A tryptophan, set in a strand among hydrophobic neighbours, is the most distinctive residue of this site on a PPOX class probable F420-dependent enzyme (Rv0121 family) from Streptomycetaceae. The binder is a 72-residue minibinder. All structures and binding effects here are a prediction model's estimates, presumably sensible but never measured.

Target, possibly one domain of the enzyme: MKLASADARTRFASSPVARLATAGADGVPHVVPITFAISGDAVFFAIDHKPKTSWNLRRLRNIRENPHVAVLVDHYAPDWSTLWWSRGDGQAEVWDSGDDRLKAVELLQGKYEQYRDHPPEGPVVIVRVEHWSGWAFTG

Starting binder: NEFEPVTEEEFREIIRLLEELLERMRKSGYSDDDYRLIETVYSYLQKQNSKYVTKSELQNIRRFVERIEAKQ

Structure prediction before any mutation:
């Protein structure tokens, strides 16, 4: 069953982890997990200040070349009557410094104890979701 | 405004609203899916420190609760 936008958003907001899809100028898709915070239609996640992996560099490069992104959360369990997914489609912006970056870090710290212990020191990405969609099994 | 936190009173109020709704849902004809979703929102919110919950997020939760209640 297709979810109403508000339902899709509620399921997304209540989830611990999401998947981020990006593609740069070459159109090659890249998908990685993110830990995130949400407020309104804005989804925030942090980049390690010392990115040592190609996937950190790829998503930053992709966003700078093409701001259109998607974020996905799903729920899987053996009882398929409980299955659902929720997707936000929108545009990403990178915050390298400033007050808004620090406020976003505080939201992340509110959700994840690990970020309270080791605050992220790198950029924060904000995804401004333009459209929420989703699906749920309705038995 | 994406960052403005709720007051302690606002946070306690939304928690109470969710608890009251869950109690009604146990006794009425709400769907199992709706019950599980409200329970998920409640459990998620209980784990939060109120100073990290924004007014915008609270407003979204209130709108969602209103949609669920309107089904009855």
């Amino acid at each position: 069953m297709k979810l109403a936008s508000a339902d899709a958003r509620t399921r997304f907001a209540s989830s611990p982890v999401a998947r981020l899809a990006t593609a740069g100028a070459d159109g090659v898709p890249h998908v990685v997990p993110i830990t995130f915070a949400i407020s309104g239609d804005a989804v925030f996640f942090a980049i390690d200040h010392k990115p040592k992996t190609s996937w950190n560099l790829r998503r930053l490069r992709n966003i700078r070349e093409n701001p259109h992104v998607a974020v996905l959360v799903d729920h899987y369990a053996p009882d398929w009557s409980t299955l659902w997914w929720s997707r936000g489609d929108g545009q990403a912006e990178v915050w390298d410094s400033g007050d808004d970056r620090l406020k976003a870090v505080e939201l992340l710290q509110g959700k994840y104890e690990q970020y309270r212990d080791h605050p992220p020191e790198g950029p924060v990405v904000i995804v401004r979701v333009e459209h929420w969609s989703g699906w749920a099994f309705t038995g | 405004n994406e960052f403005e936190p709720v007051t302690e009173e606002e946070f306690r109020e939304i928690i109470r609203l969710l608890e009251e709704l869950l109690e009604r849902m146990r006794k009425s004809g709400y769907s199992d899916d709706d019950y599980r979703l409200i329970e998920t929102v409640y459990s998620y919110l209980q784990k939060q420190n109120s100073k990290y919950v924004t007014k915008s997020e609270l407003q979204n939760i209130r709108r969602f609760v209103e949609r669920i209640e309107a089904k009855q």

The binder's Phe3 rests against that tryptophan, Trp95, while binder helices 2 and 3 meet the target helix bearing Arg9 and Arg11. Each round makes substitutions in the template, the best design so far.

## Round 1: E2M/L37Y

The binder's Glu2, in the N-terminal loop, makes a backbone hydrogen bond to target Ser39 and a salt bridge to Arg128, while Leu37 on helix 2 lies against target Arg11. The pair of substitutions is predicted to be harmless but no improvement, so the template stays. Met2 keeps the backbone bond and trades the bridge for target Phe44 and Ile126; Tyr37 keeps Arg11 and hydrogen-bonds to target Trp84. Gains and losses may cancel.

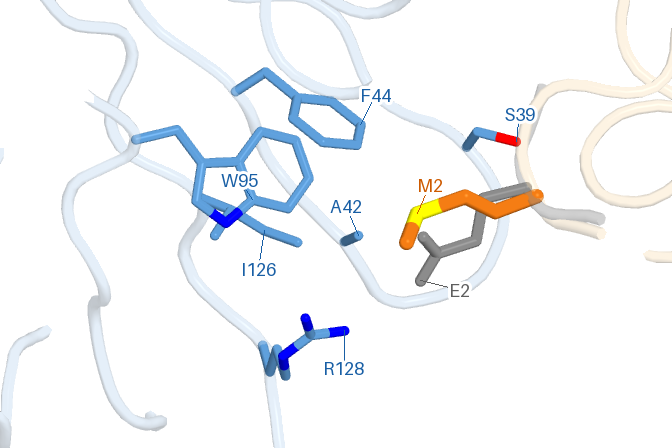
E2M, with the old side chain gray, the new one orange, and target residues including Ser39, Phe44, Ile126 and Arg128 blue. Here and below, any dashes link polar atoms that lie close in one sampled model; the text follows the consensus of the predictions, so the two can differ.

## Round 2: E2G/L37Y

Tyrosine again replaces Leu37 beside target Arg11, and Glu2, the partner of target Ser39 and Arg128, becomes glycine. This is predicted to weaken binding, and no reliable pose emerges. Only position 2 differs from round 1, so glycine is the likely culprit, loosening the loop and offering nothing in place of the bridge.

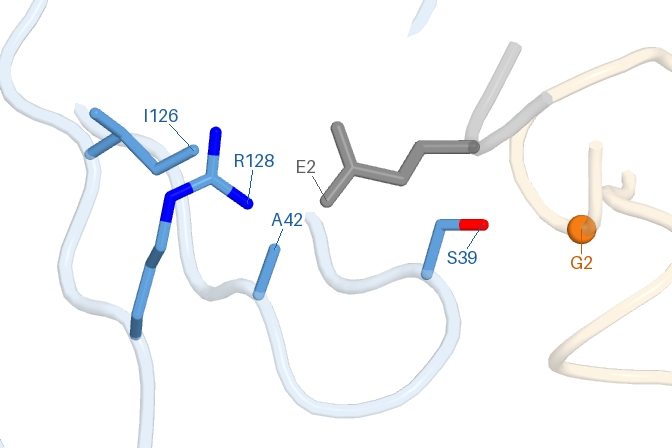
E2G laid onto the earlier pose, near target Ser39, Ile126 and Arg128.

## Round 3: F64L

Phe64 on binder helix 3 covers target Asp7 and Thr10. Leucine is about equal by the score and is not kept. It only grazes Thr10, but binder Glu57 gains contacts with target Ser39 and Gly40, and Leu37 moves from target Arg11 to Thr10. These adjustments may offset the missing ring.

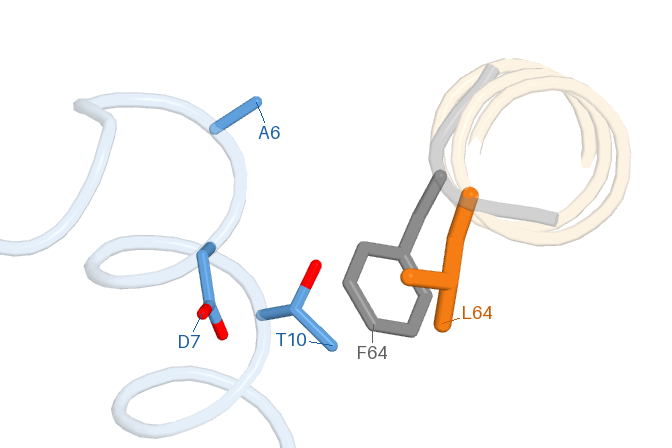
F64L beside target Ala6, Asp7 and Thr10.

## Round 4: Y52T

Tyr52, in a binder loop, lies across target Glu106 and Gly110. Threonine here is predicted to be harmful, leaving the binder's placement uncertain. A helical glycine exposes a flat patch, which a short, branched side chain probably cannot cover.

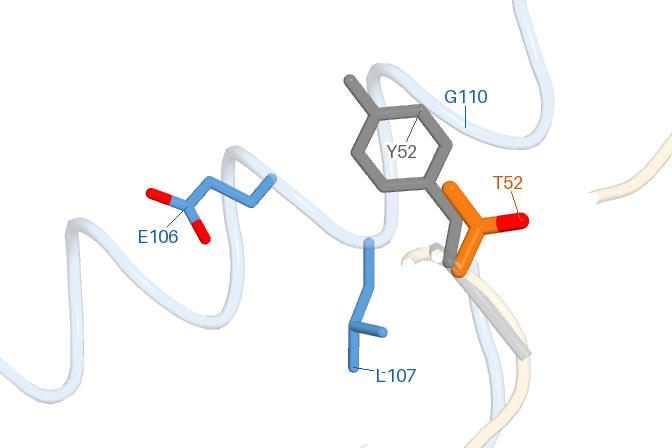
Y52T facing target Glu106, Leu107 and Gly110.

## Round 5: L37V/S56A

Leu37 touches target Arg11, and Ser56 on binder helix 3 hydrogen-bonds to the backbone of target Gly40. Shrinking both is predicted to strengthen binding, and this becomes the template. Val37 still meets Arg11, Ala56 brushes target Ser39 and Gly40, and binder Asp33 gains a salt bridge to Arg11. Valine may make room for that bridge, and alanine may steady its helix, but neither can be credited separately.

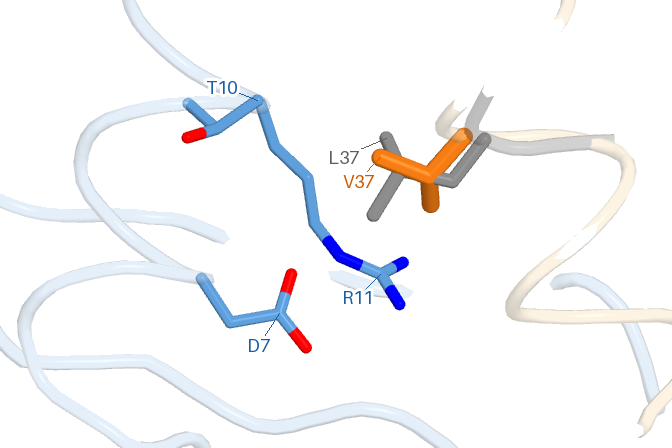
L37V beside target Asp7, Thr10 and Arg11.

## Round 6: V37R/Y44A

On binder helix 2, Val37 contacts target Arg11, and Tyr44 spans target Ser14 and Lys111. The double substitution is far inferior by the score, with no dependable pose. Arginine could repel Arg11 and alanine removes a broad ring; either might be responsible.

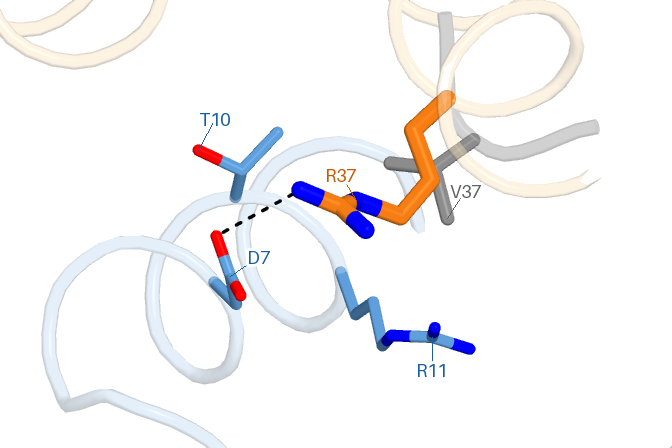
V37R near target Asp7, Thr10 and Arg11.

## Round 7: E57L

Glu57 on binder helix 3 forms a salt bridge with target Arg9. Leucine is predicted to weaken binding greatly, and the complex is no longer well defined. Presumably the arginine needs its countercharge.

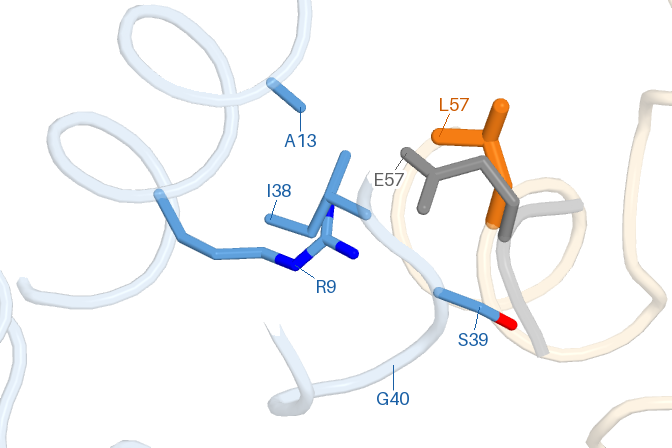
E57L laid onto the earlier pose, among target Arg9, Ile38, Ser39 and Gly40.

## Round 8: N60Q

One turn along the binder helix, Asn60 also leans on target Arg9. Lengthening it to glutamine is predicted to be helpful, and the substitution joins the template. Gln60 keeps that contact, while Glu57 gains a hydrogen bond to the backbone of target Gly40. The longer amide may let its neighbour settle more favorably.

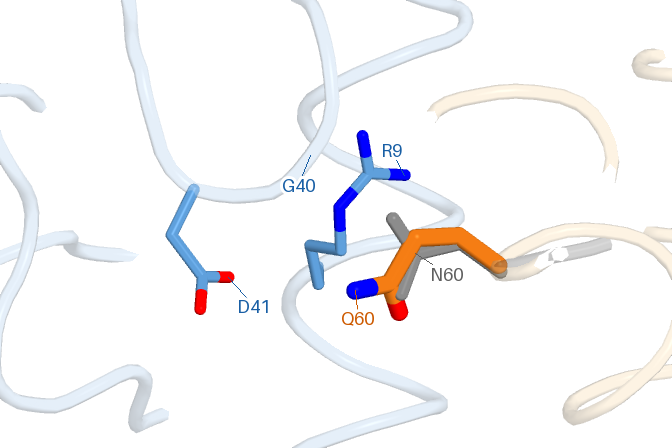
N60Q with target Arg9, Gly40 and Asp41.

## Round 9: D33S/Q60D

Asp33 on binder helix 2 pairs with target Arg11, and Gln60 rests on target Arg9. Together these substitutions are predicted to be very harmful, and no convincing pose remains. Serine cannot keep the bridge, and aspartate at 60, though near Arg9, may be repelled by target Asp41. Their shares of the loss are unknown.

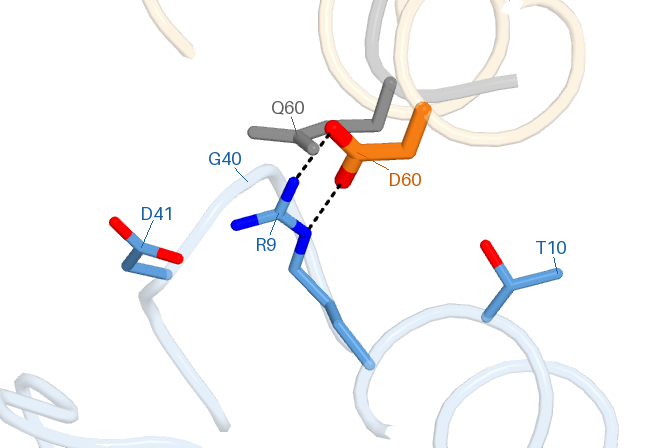
Q60D near target Arg9, Thr10, Gly40 and Asp41.

## Round 10: F3H/Y52F

The binder's Phe3 fills a pocket of target Phe44, Trp95, Asp100, Lys103, Ala104 and Leu107, while Tyr52 covers target Glu106 and Gly110. By the score this variant is much inferior, and it cannot be placed reliably. Polar histidine probably suits the greasy pocket poorly, though losing the tyrosine hydroxyl may matter too.

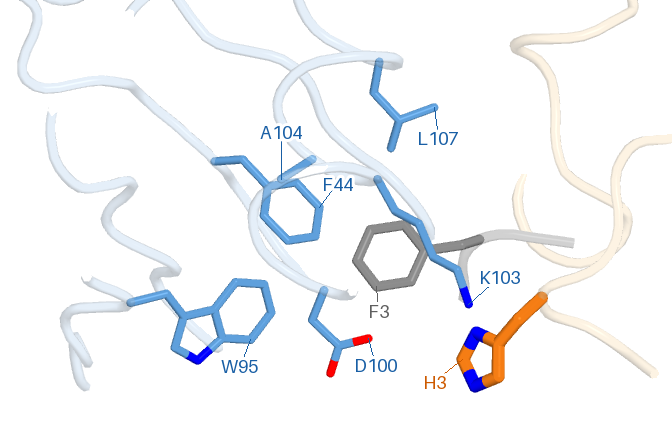
F3H laid onto the earlier pose, among target Phe44, Trp95, Lys103 and Leu107.

## Round 11: Y52H

Tyr52 now changes alone, over target Glu106 and Gly110. Histidine is predicted to weaken binding sharply, and the pose becomes uncertain. Taken with threonine, this suggests the patch prefers tyrosine's size and reach, and that having a ring is not enough.

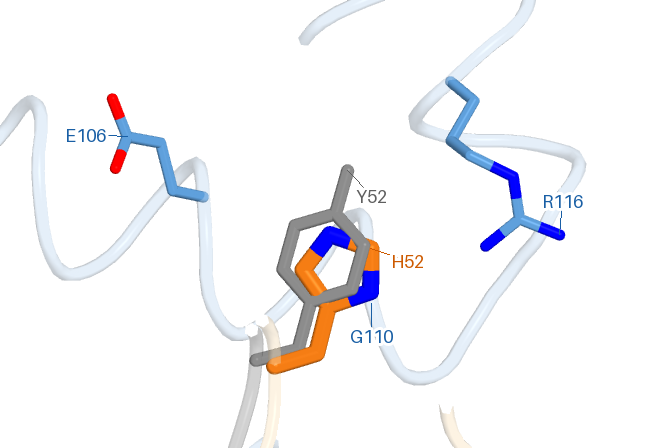
Y52H facing target Glu106, Gly110 and Arg116.

## Round 12: Y44F

In this template, binder Tyr44 touches target Lys111. Removing its hydroxyl is predicted to be strongly harmful. The binder shifts, the new ring lies on target Ser14, and the bridge from Asp33 to target Arg11 disappears. The hydroxyl may help position helix 2, although no modelled hydrogen bond explains how.

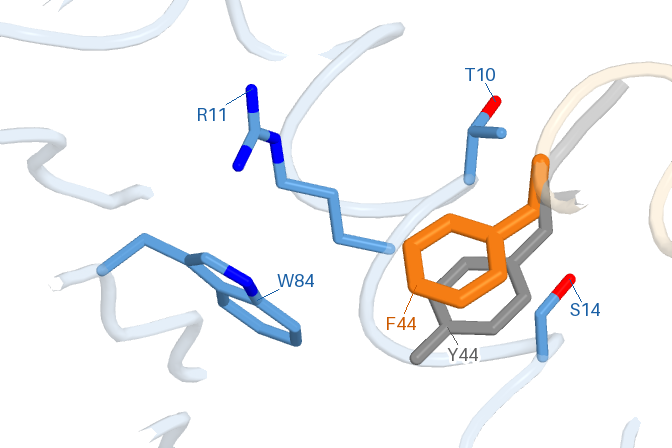
Y44F with the old binder laid onto the new pose, near target Thr10, Arg11, Ser14 and Trp84.

## Round 13: V41S/E57L

Val41 on binder helix 2 skims target Thr10 and Ser14, and Glu57 holds both target Arg9 and the Gly40 backbone. The result is far inferior by the score and lacks a trustworthy pose. Since E57L alone did similar damage in round 7, it probably suffices here, and we learn little about serine.

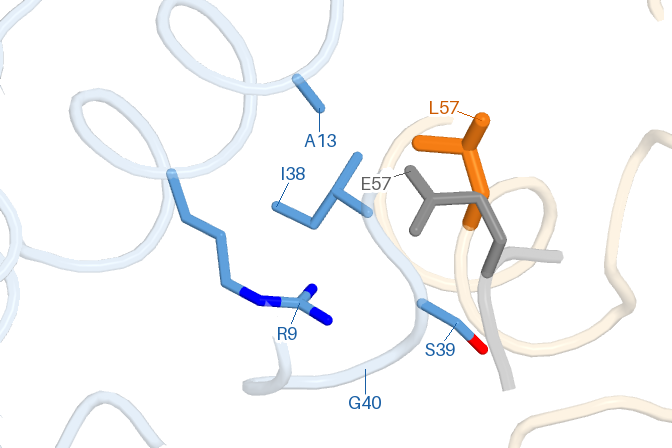
E57L among target Arg9, Ala13, Ser39 and Gly40.

## Round 14: A56G

The binder's Ala56 makes only glancing contact with target Ser39 and Gly40. Glycine is predicted to weaken binding severely, with no clear docking position. So slight a contact hardly explains this; more likely, glycine's flexibility unsettles helix 3 beside Glu57.

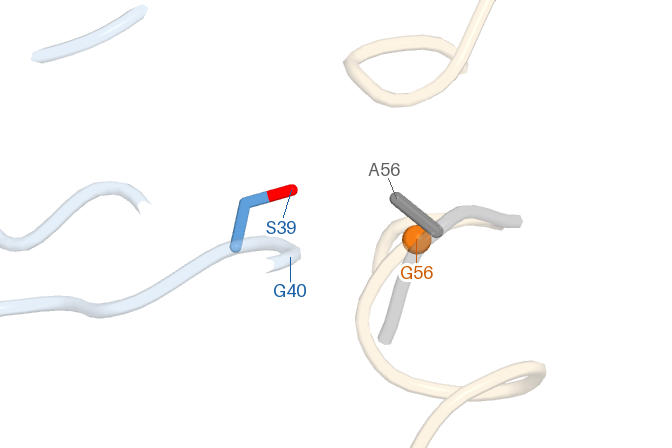
A56G next to target Ser39 and Gly40.

## Round 15: T54Q

Thr54, in the loop before binder helix 3, hydrogen-bonds to target Ser39 and nestles against it and Leu107. Glutamine is predicted to be highly harmful, and the arrangement of the complex is left in doubt. It is probably too long for a spot where threonine supplies a hydroxyl and a methyl close to the backbone.

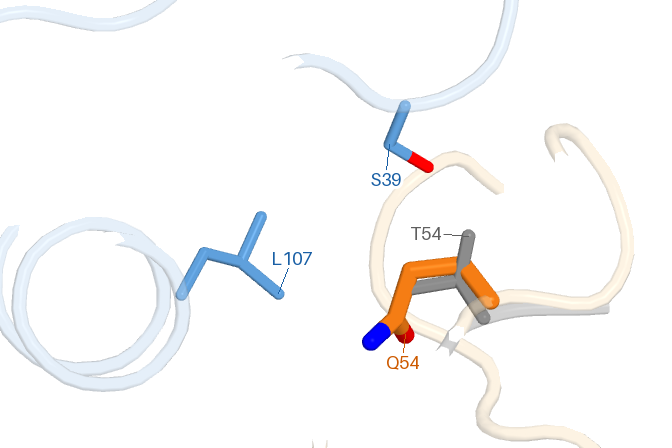
T54Q with target Ser39 and Leu107.

## Round 16: E2I

Glu2 still has its backbone bond to target Ser39 and its bridge to Arg128. Isoleucine is superior by the score and is carried forward. It keeps the backbone bond and meets target Phe44, while binder Tyr44 regains target Ser14. Hydrophobic contact seems able to replace the bridge. Methionine, tried alongside L37Y, only broke even, so isoleucine's stiffer shape may help, though the templates differ.

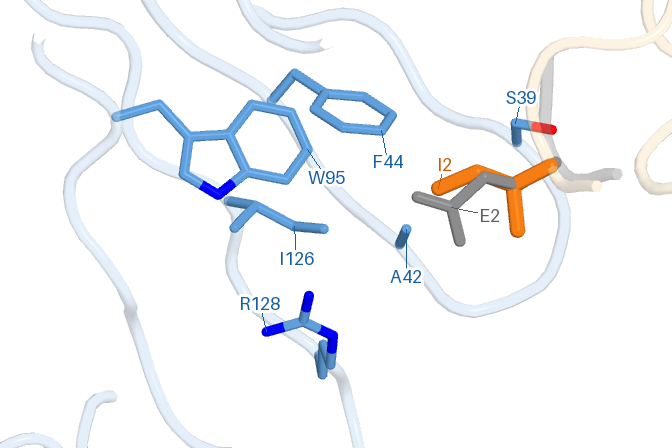
E2I among target Ser39, Phe44, Trp95, Ile126 and Arg128.

## What the target wants

The best design carries E2I/L37V/S56A/N60Q. It is far superior to the start by the score, and its interface is confidently predicted.

Final binder: NIFEPVTEEEFREIIRLLEELLERMRKSGYSDDDYRVIETVYSYLQKQNSKYVTKAELQQIRRFVERIEAKQ

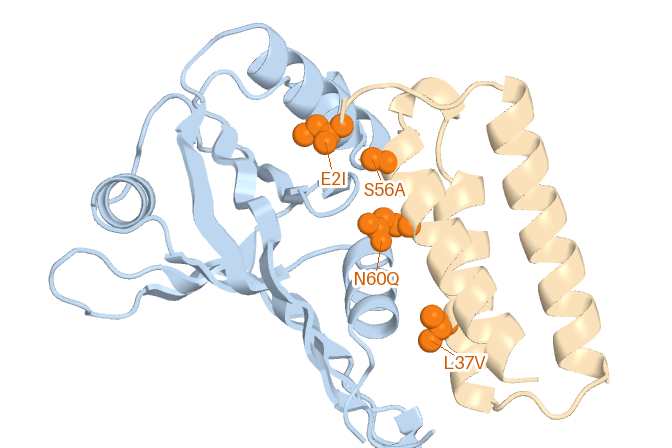
The final complex, target pale blue and binder pale orange, with side chains that differ from the start as orange spheres.

The predictions favor a hydrophobic anchor near the binder's N-terminus, with Ile2 on target Phe44 and Phe3 in the Trp95 pocket. They also favor acidic partners for two target arginines: Glu57 for Arg9, supported by neutral Gln60, and Asp33 for Arg11, beside compact Val37. Phe3, Asp33 and Val37 were only tested in pairs, so the case for each is less direct. Binder Asp34 sits near target Asp7, a possible repulsion that remains untested.

Elsewhere on the binder, the predictions prefer tyrosines at 44 and 52, threonine at 54 to bond with target Ser39, and alanine at 56, while 64 accepts phenylalanine or leucine. They argue against glycine at 2 or 56, trimming either tyrosine, lengthening 54, or exchanging the charge at 57 for a hydrophobic side chain.